Side-chain replacements in a nanobody against a Meloidogyne BTB domain-containing protein

A loop methionine, with its flexible, nonpolar side chain, marks the site studied here on a BTB domain-containing protein from the Meloidogyne incognita group. Every structure and binding outcome below comes from computation, not experiment.

Target sequence: MMNSMGRKYEDNEDRLRILKKSFIKMFEKETLADFVIKIDDETINTHRCVLAQNSEVFKRMLGQNMIEAKIGEIKIVDCSIDCFRAMLEFFYSGEIEINTFEKLGEDLYAIADKYEVVTLKEVCEQYMAMSIKFFAISFV

Starting nanobody: EVQLVESGGGQVETGGSLRLSCQASGSLSSFNFIAWFRQRPGKEREFVATIFISANVLTYGSSVKGRFTISRDNAKSTVYLQMNSLKPEDTAVYYCYAERGSSDSWGQGTQVTVSS

Computed backbone of the complex, before any changes:
Amino acid sequence: MMNSMGRKYEDNEDRLRILKKSFIKMFEKETLADFVIKIDDETINTHRCVLAQNSEVFKRMLGQNMIEAKIGEIKIVDCSIDCFRAMLEFFYSGEIEINTFEKLGEDLYAIADKYEVVTLKEVCEQYMAMSIKFFAISFV
Amino acid sequence: EVQLVESGGGQVETGGSLRLSCQASGSLSSFNFIAWFRQRPGKEREFVATIFISANVLTYGSSVKGRFTISRDNAKSTVYLQMNSLKPEDTAVYYCYAERGSSDSWGQGTQVTVSS
Repeated sequence: MMNSMGRKYEDNEDRLRILKKSFIKMFEKETLADFVIKIDDETINTHRCVLAQNSEVFKRMLGQNMIEAKIGEIKIVDCSIDCFRAMLEFFYSGEIEINTFEKLGEDLYAIADKYEVVTLKEVCEQYMAMSIKFFAISFV
Repeated sequence: EVQLVESGGGQVETGGSLRLSCQASGSLSSFNFIAWFRQRPGKEREFVATIFISANVLTYGSSVKGRFTISRDNAKSTVYLQMNSLKPEDTAVYYCYAERGSSDSWGQGTQVTVSS
């Protein structure tokens, strides 16, 4: 048993924070990236395992070795790079910043629905419900 | 019906810490989300932090990110707000807010006062 029982709870949170930063850094540094997202003239390098773990669409695409999986890339034509990058950052961190919800929430909902990212779709719906209640309270 | 009871407020010096608790009626797993809001003197209520329960996703307001941490204890049906590095501008009444199904509720609030 830890001599500082109060620090046991805080130490676990520190470990989780370090792990989240490590996954975020893997995305930022493109460490061992093996898949390319193309949006207009821009690209994002990412990881097949991260995509497949978070999206049923990518899970099927990559698991069934469809053409995108064989080439190692997909072209995105119906989402801004900011929106798609926000979804990718969610895959690595498990968190969404409040400003992202405010600016991109409807677009994030649409892309989460399209790529069958159940967790993100649910969170976007719940944020929208909370936002309506928040506006009602603030309006008073 | 959702019932929420906040506790843990009080007076603390700048740089100090406090831990707020929000005890909810029923199992936490039945909630859509549980959130903290605050109302500073002369201001409207503002968002502080939320936990989206099923997805286990956390979101923080910009002014508290990095200083405040939301967490939960399912066995006690309680959500916590750990507030570190407190500043005088954090002085406010802190409210717990939760939604379960189509029902929602606010707690009565707990006062946090940060002195310089």

Numbering is sequential along each chain and follows no antibody scheme. In the starting model, that methionine, target Met130, lies against binder Phe33, Phe47 and Thr50. Each trial modifies the best design so far and is compared with it.

Trial 1. A35N in CDR1 and Y97T in CDR3 are predicted to diminish binding greatly. Beforehand, Ala35 grazes target Met130 and Tyr97 rests on target Lys133. The variant cannot be placed reliably, so neither the added polarity nor the lost ring can be singled out.

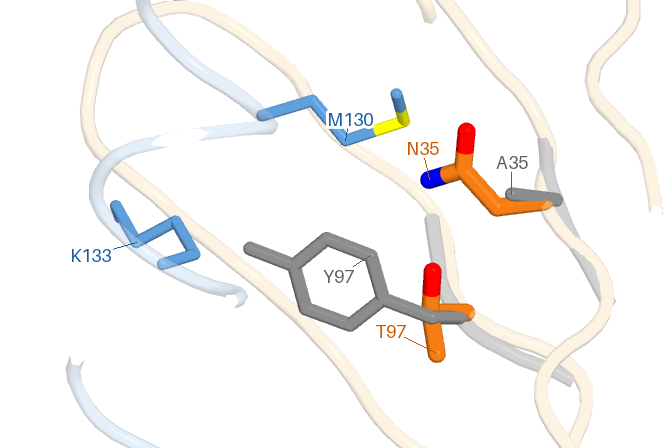
A35N and Y97T near target Met130 and Lys133, with old side chains gray, new ones orange and target residues blue. In every panel, a dashed line is a polar contact in that particular model; the text goes by what most predictions agree on, which may be fewer bonds.

Trial 2. Together, F33L in CDR1 and F52S in CDR2 diminish predicted binding. Binder position 33 trades target Met130 for Gln126. Phe52 lies against target Phe101, Val123, Gln126 and Tyr127, whereas Ser52 offers only a hydrogen bond to Gln126. New hydrogen bonds, here and elsewhere, apparently do not make up for the lost aromatic packing.

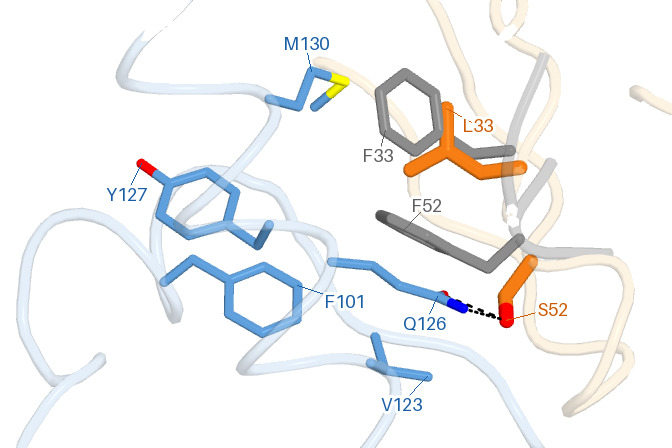
F52S and F33L with target Phe101, Val123, Gln126, Tyr127 and Met130.

Trial 3. With S30D in CDR1 and N56I in CDR2, binding is predicted to diminish sharply. Neither original residue touches the target consistently, and the variant has no dependable pose. The contacts do not explain this result.

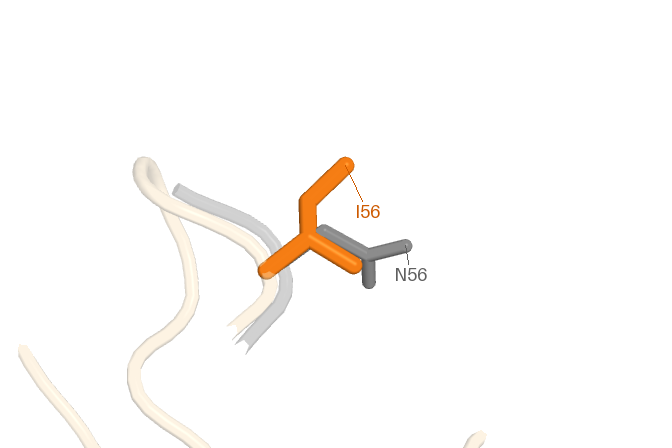
N56I, with no target residue close enough to draw.

Trial 4. T50A in CDR2, paired with Y97F in CDR3, is predicted to diminish binding. Ala50 retains little of the threonine's contact with target Met130, while Phe97 stays on target Lys133. Binder Thr59 also stops packing against target Ile98 and Phe101. Looser packing may outweigh the contacts gained elsewhere.

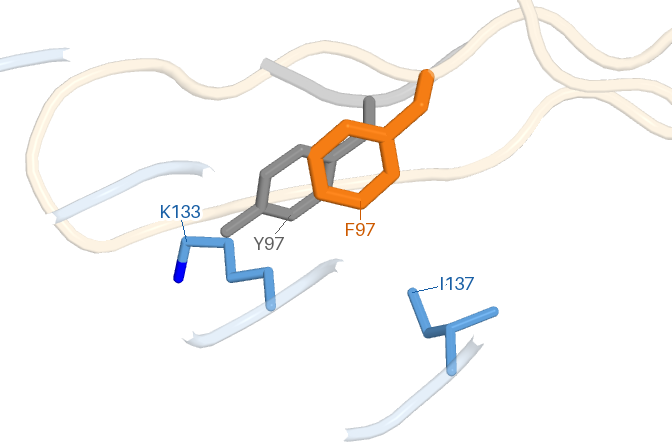
Y97F with target Lys133 and Ile137.

Trial 5. A35I in CDR1 and D104F in CDR3 are predicted to boost binding, and both are carried forward. Ile35 presses on target Met130, which alanine hardly reaches. Phe104 gives up the aspartate's salt bridge to target Lys133 and makes no lasting contact. The pose shifts, bringing binder Phe37 onto target Ile132 and binder Ser54 into a hydrogen bond with target Glu122. Better nonpolar filling is a plausible cause, but neither replacement is tested alone.

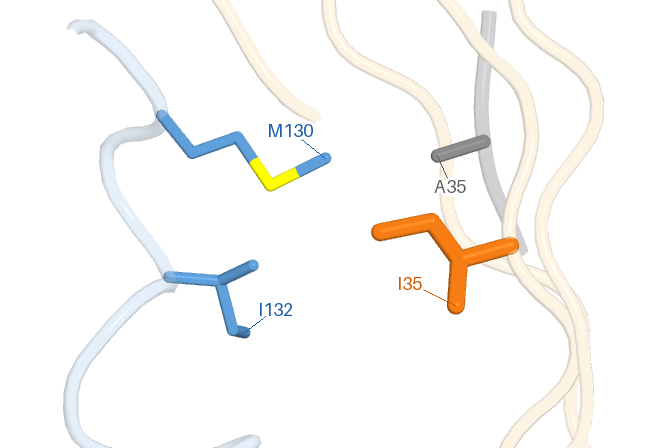
A35I with target Met130 and Ile132.

Trial 6. On its own, F52W in CDR2 boosts predicted binding and is kept. Trp52 preserves the phenylalanine's contacts with target Phe101, Val123, Gln126 and Met130, and adds Tyr127 and Phe134. Binder Ala55 also meets target Thr119. The larger indole ring probably covers this mostly hydrophobic patch more fully.

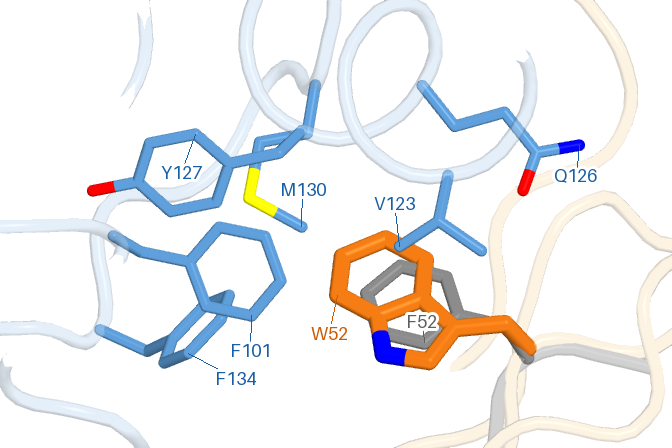
F52W with target Phe101, Val123, Gln126, Tyr127, Met130 and Phe134.

Trial 7. Combining F33L in CDR1 with A55P in CDR2 is predicted to diminish binding greatly. Leu33 still touches target Met130, and Pro55 adds target Val123 to the existing Thr119 contact. However, binder Trp52 loses target Phe134, and binder Ser54 loses its hydrogen bond to target Glu122 while gaining one to Gln126. Proline's restricted backbone may distort CDR2, though Leu33 could contribute.

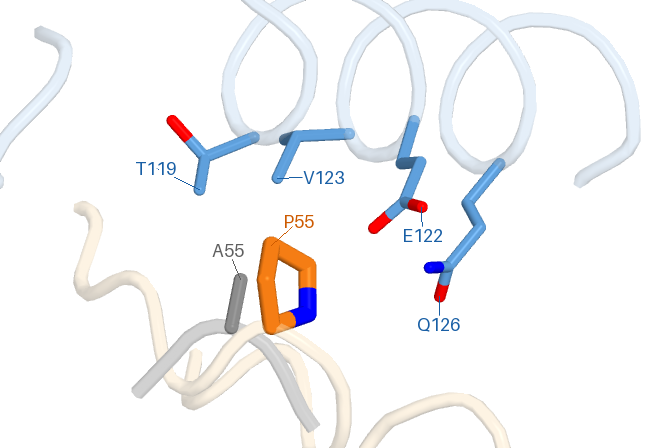
A55P with target Thr119, Glu122, Val123 and Gln126.

Trial 8. The single CDR3 replacement Y97M sharply diminishes predicted binding. Tyr97 now rests on target Ile132, and the methionine variant yields no reliable complex. A flexible chain may be a poor substitute for the flat ring.

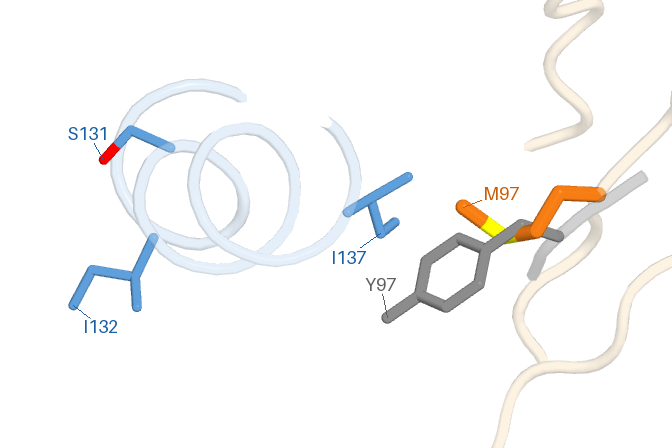
Y97M with target Ser131, Ile132 and Ile137.

Trial 9. T59I in CDR2 is predicted to diminish binding by a wide margin. Thr59 hydrogen-bonds to the backbone of target Ile96 and nestles against Ile98 and Phe101. The variant's placement is uncertain, but isoleucine is bulkier and has no hydroxyl, which suggests that this position needs a small hydrogen-bonding side chain.

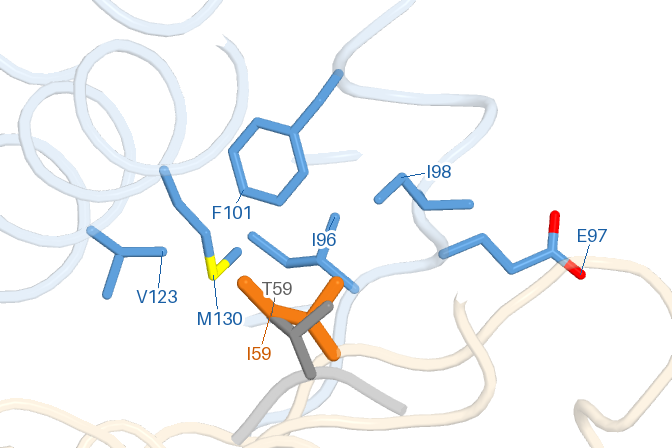
T59I with target Ile96, Glu97, Ile98, Phe101, Val123 and Met130.

Trial 10. When I35V in CDR1 accompanies V57D in CDR2, predicted binding diminishes greatly. In the best design so far, Ile35 touches target Phe134, and Val57 sits among target Phe90, Ile96 and Val123. No trustworthy pose emerges for the variant. Burying a carboxylate among those nonpolar groups is probably costly, and shortening Ile35 may add to the loss.

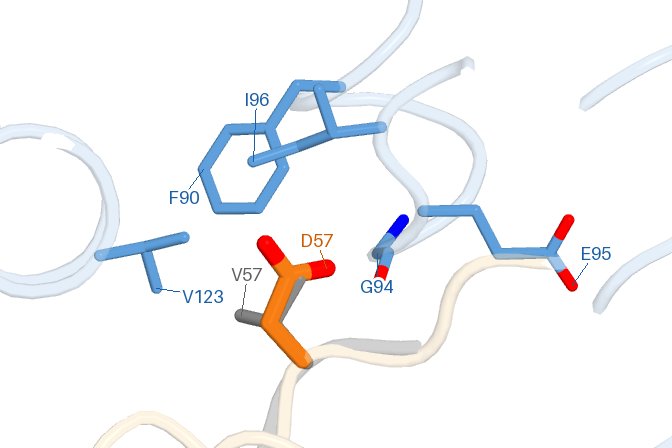
V57D with target Phe90, Gly94, Glu95, Ile96 and Val123.

Trial 11. W52F and L58I, both in CDR2, are predicted to diminish binding. Target Phe134 loses contact with binder positions 52 and 35. Leu58 forms backbone hydrogen bonds with target Gly94 and Ile96, but Ile58 keeps only the latter. The result fits a preference for tryptophan, although the effects are not separated.

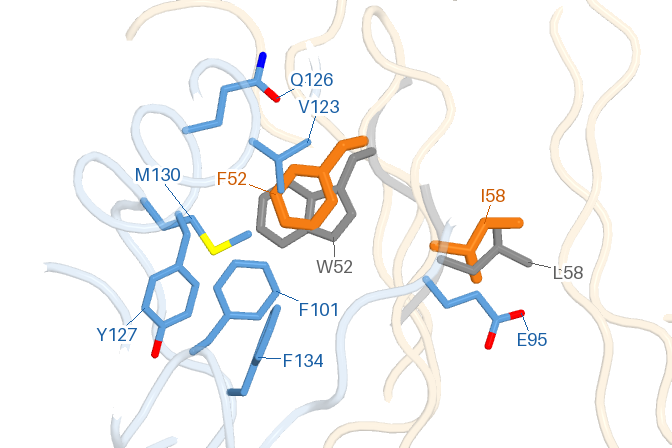
W52F and L58I with target Glu95, Phe101, Val123, Gln126, Tyr127, Met130 and Phe134.

Trial 12. The CDR2 pair A55S and V57L strongly diminishes predicted binding. Ala55 normally touches target Thr119, and Val57 fits against target Phe90, Ile96 and Val123. The variant cannot be positioned with confidence. Leucine is also hydrophobic, so shape may matter at binder position 57, but the serine could equally be responsible.

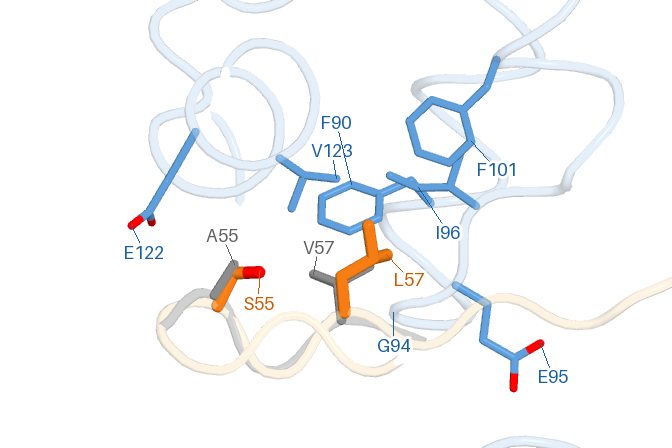
V57L and A55S with target residues including Phe90, Ile96, Glu122 and Val123.

Trial 13. With S54R and A55Q in CDR2, predicted binding is boosted, and both are carried forward. Arg54 surrenders the serine's hydrogen bond to target Glu122 and only brushes Gln126. Gln55 takes over that bond and extends the alanine's packing from target Thr119 to Glu122 and Val123. Binder Asn32 also contacts target Gln126. Glutamine's reach and amide seem to suit this helix, though a contribution from arginine cannot be excluded.

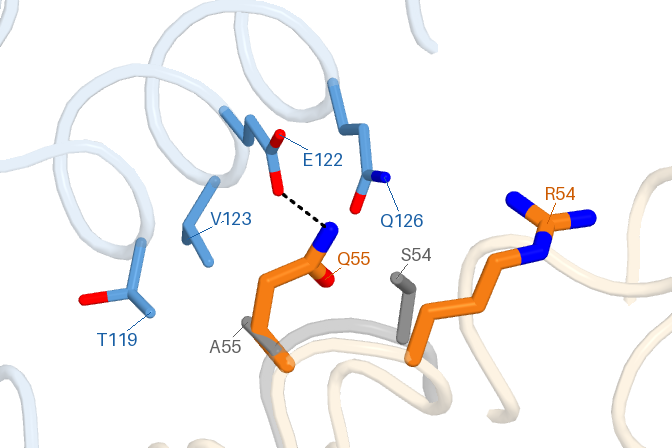
A55Q and S54R with target Thr119, Glu122, Val123 and Gln126.

Trial 14. V57G and L58I in CDR2 are predicted to diminish binding severely. Gly57 merely skims target Phe90 and Gly94, forfeiting valine's fit against Phe90, Ile96 and Val123. Binder Glu99 also loses its hydrogen bond to the backbone of target Ile132. Because Ile58 preserves the backbone pairing, the missing valine side chain is the likelier cause.

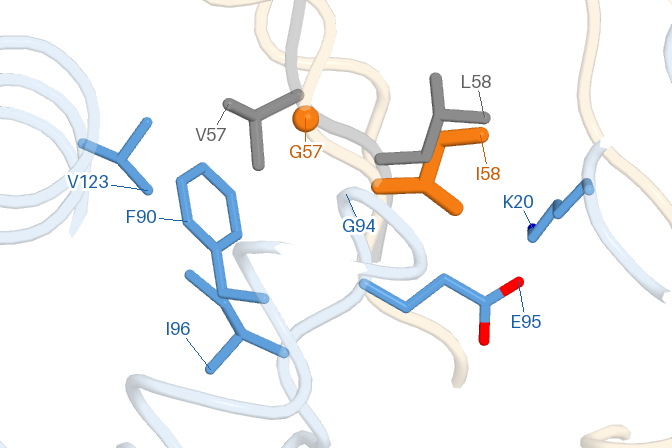
L58I and V57G with target Lys20, Phe90, Gly94, Glu95, Ile96 and Val123.

Trial 15. L58F in CDR2 leaves predicted binding essentially unchanged and is not adopted. Like leucine, Phe58 pairs with target Gly94 and Ile96 through its backbone, which may explain why the different side chain is tolerated.

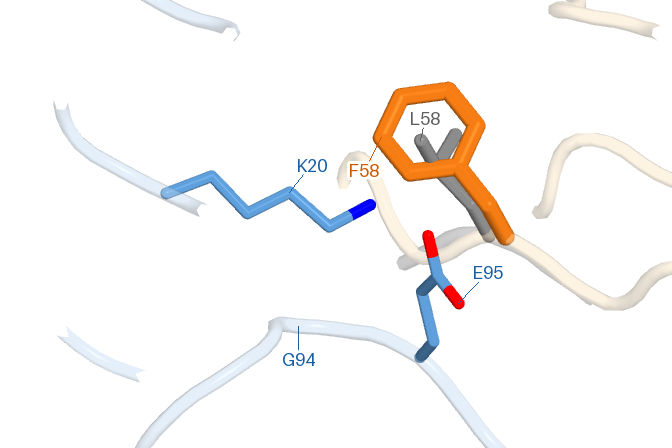
L58F with target Lys20, Gly94 and Glu95.

Trial 16. W52D in CDR2 is predicted to diminish binding greatly. Trp52 spans target Phe101, Val123, Gln126, Tyr127, Met130 and Phe134, whereas the variant finds no convincing pose. A short, charged side chain presumably cannot cover this largely nonpolar surface.

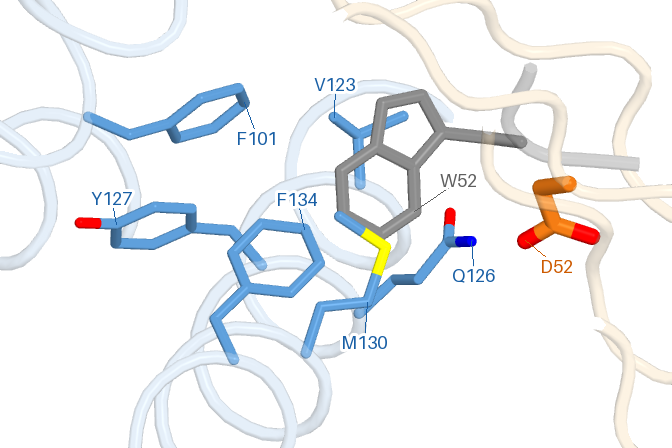
W52D with target Phe101, Val123, Gln126, Tyr127, Met130 and Phe134.

The best design overall comes from trial 13. It carries A35I, F52W, S54R, A55Q and D104F, and is predicted to bind far better than the starting nanobody.

Final nanobody: EVQLVESGGGQVETGGSLRLSCQASGSLSSFNFIIWFRQRPGKEREFVATIWIRQNVLTYGSSVKGRFTISRDNAKSTVYLQMNSLKPEDTAVYYCYAERGSSFSWGQGTQVTVSS

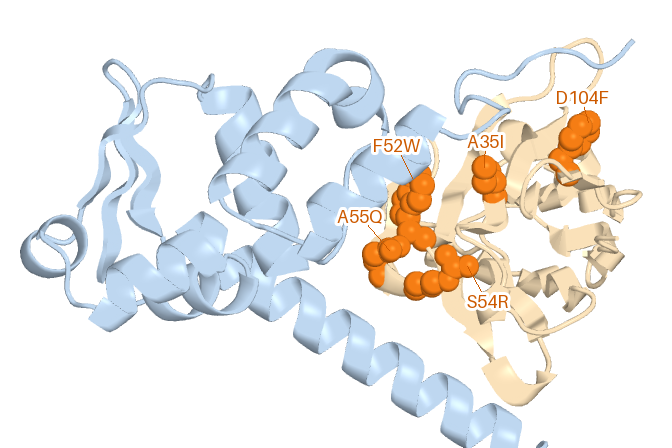
The final complex, with the target pale blue, the binder pale orange and side chains that differ from the start as orange spheres.

The predictions favor an interface built around CDR2. Binder position 52 does best with tryptophan, which reaches from the target's helices to Met130 and Phe134. Position 57 appears to suit a compact hydrophobic valine beside target Phe90, Ile96 and Val123, and position 59 a threonine that hydrogen-bonds to the target backbone. Position 58 pairs through its own backbone and accepts leucine or phenylalanine.

Around this core, the models favor an aromatic binder Tyr97 against target Ile132. They also support binder Ile35 against target Phe134 and binder Gln55 bonded to target Glu122, although each arrives with a second replacement. They argue against small polar or charged residues at binder position 52, isoleucine at 59 and methionine at 97. On the weaker evidence of paired replacements, they also disfavor proline at 55 and aspartate, glycine or leucine at 57.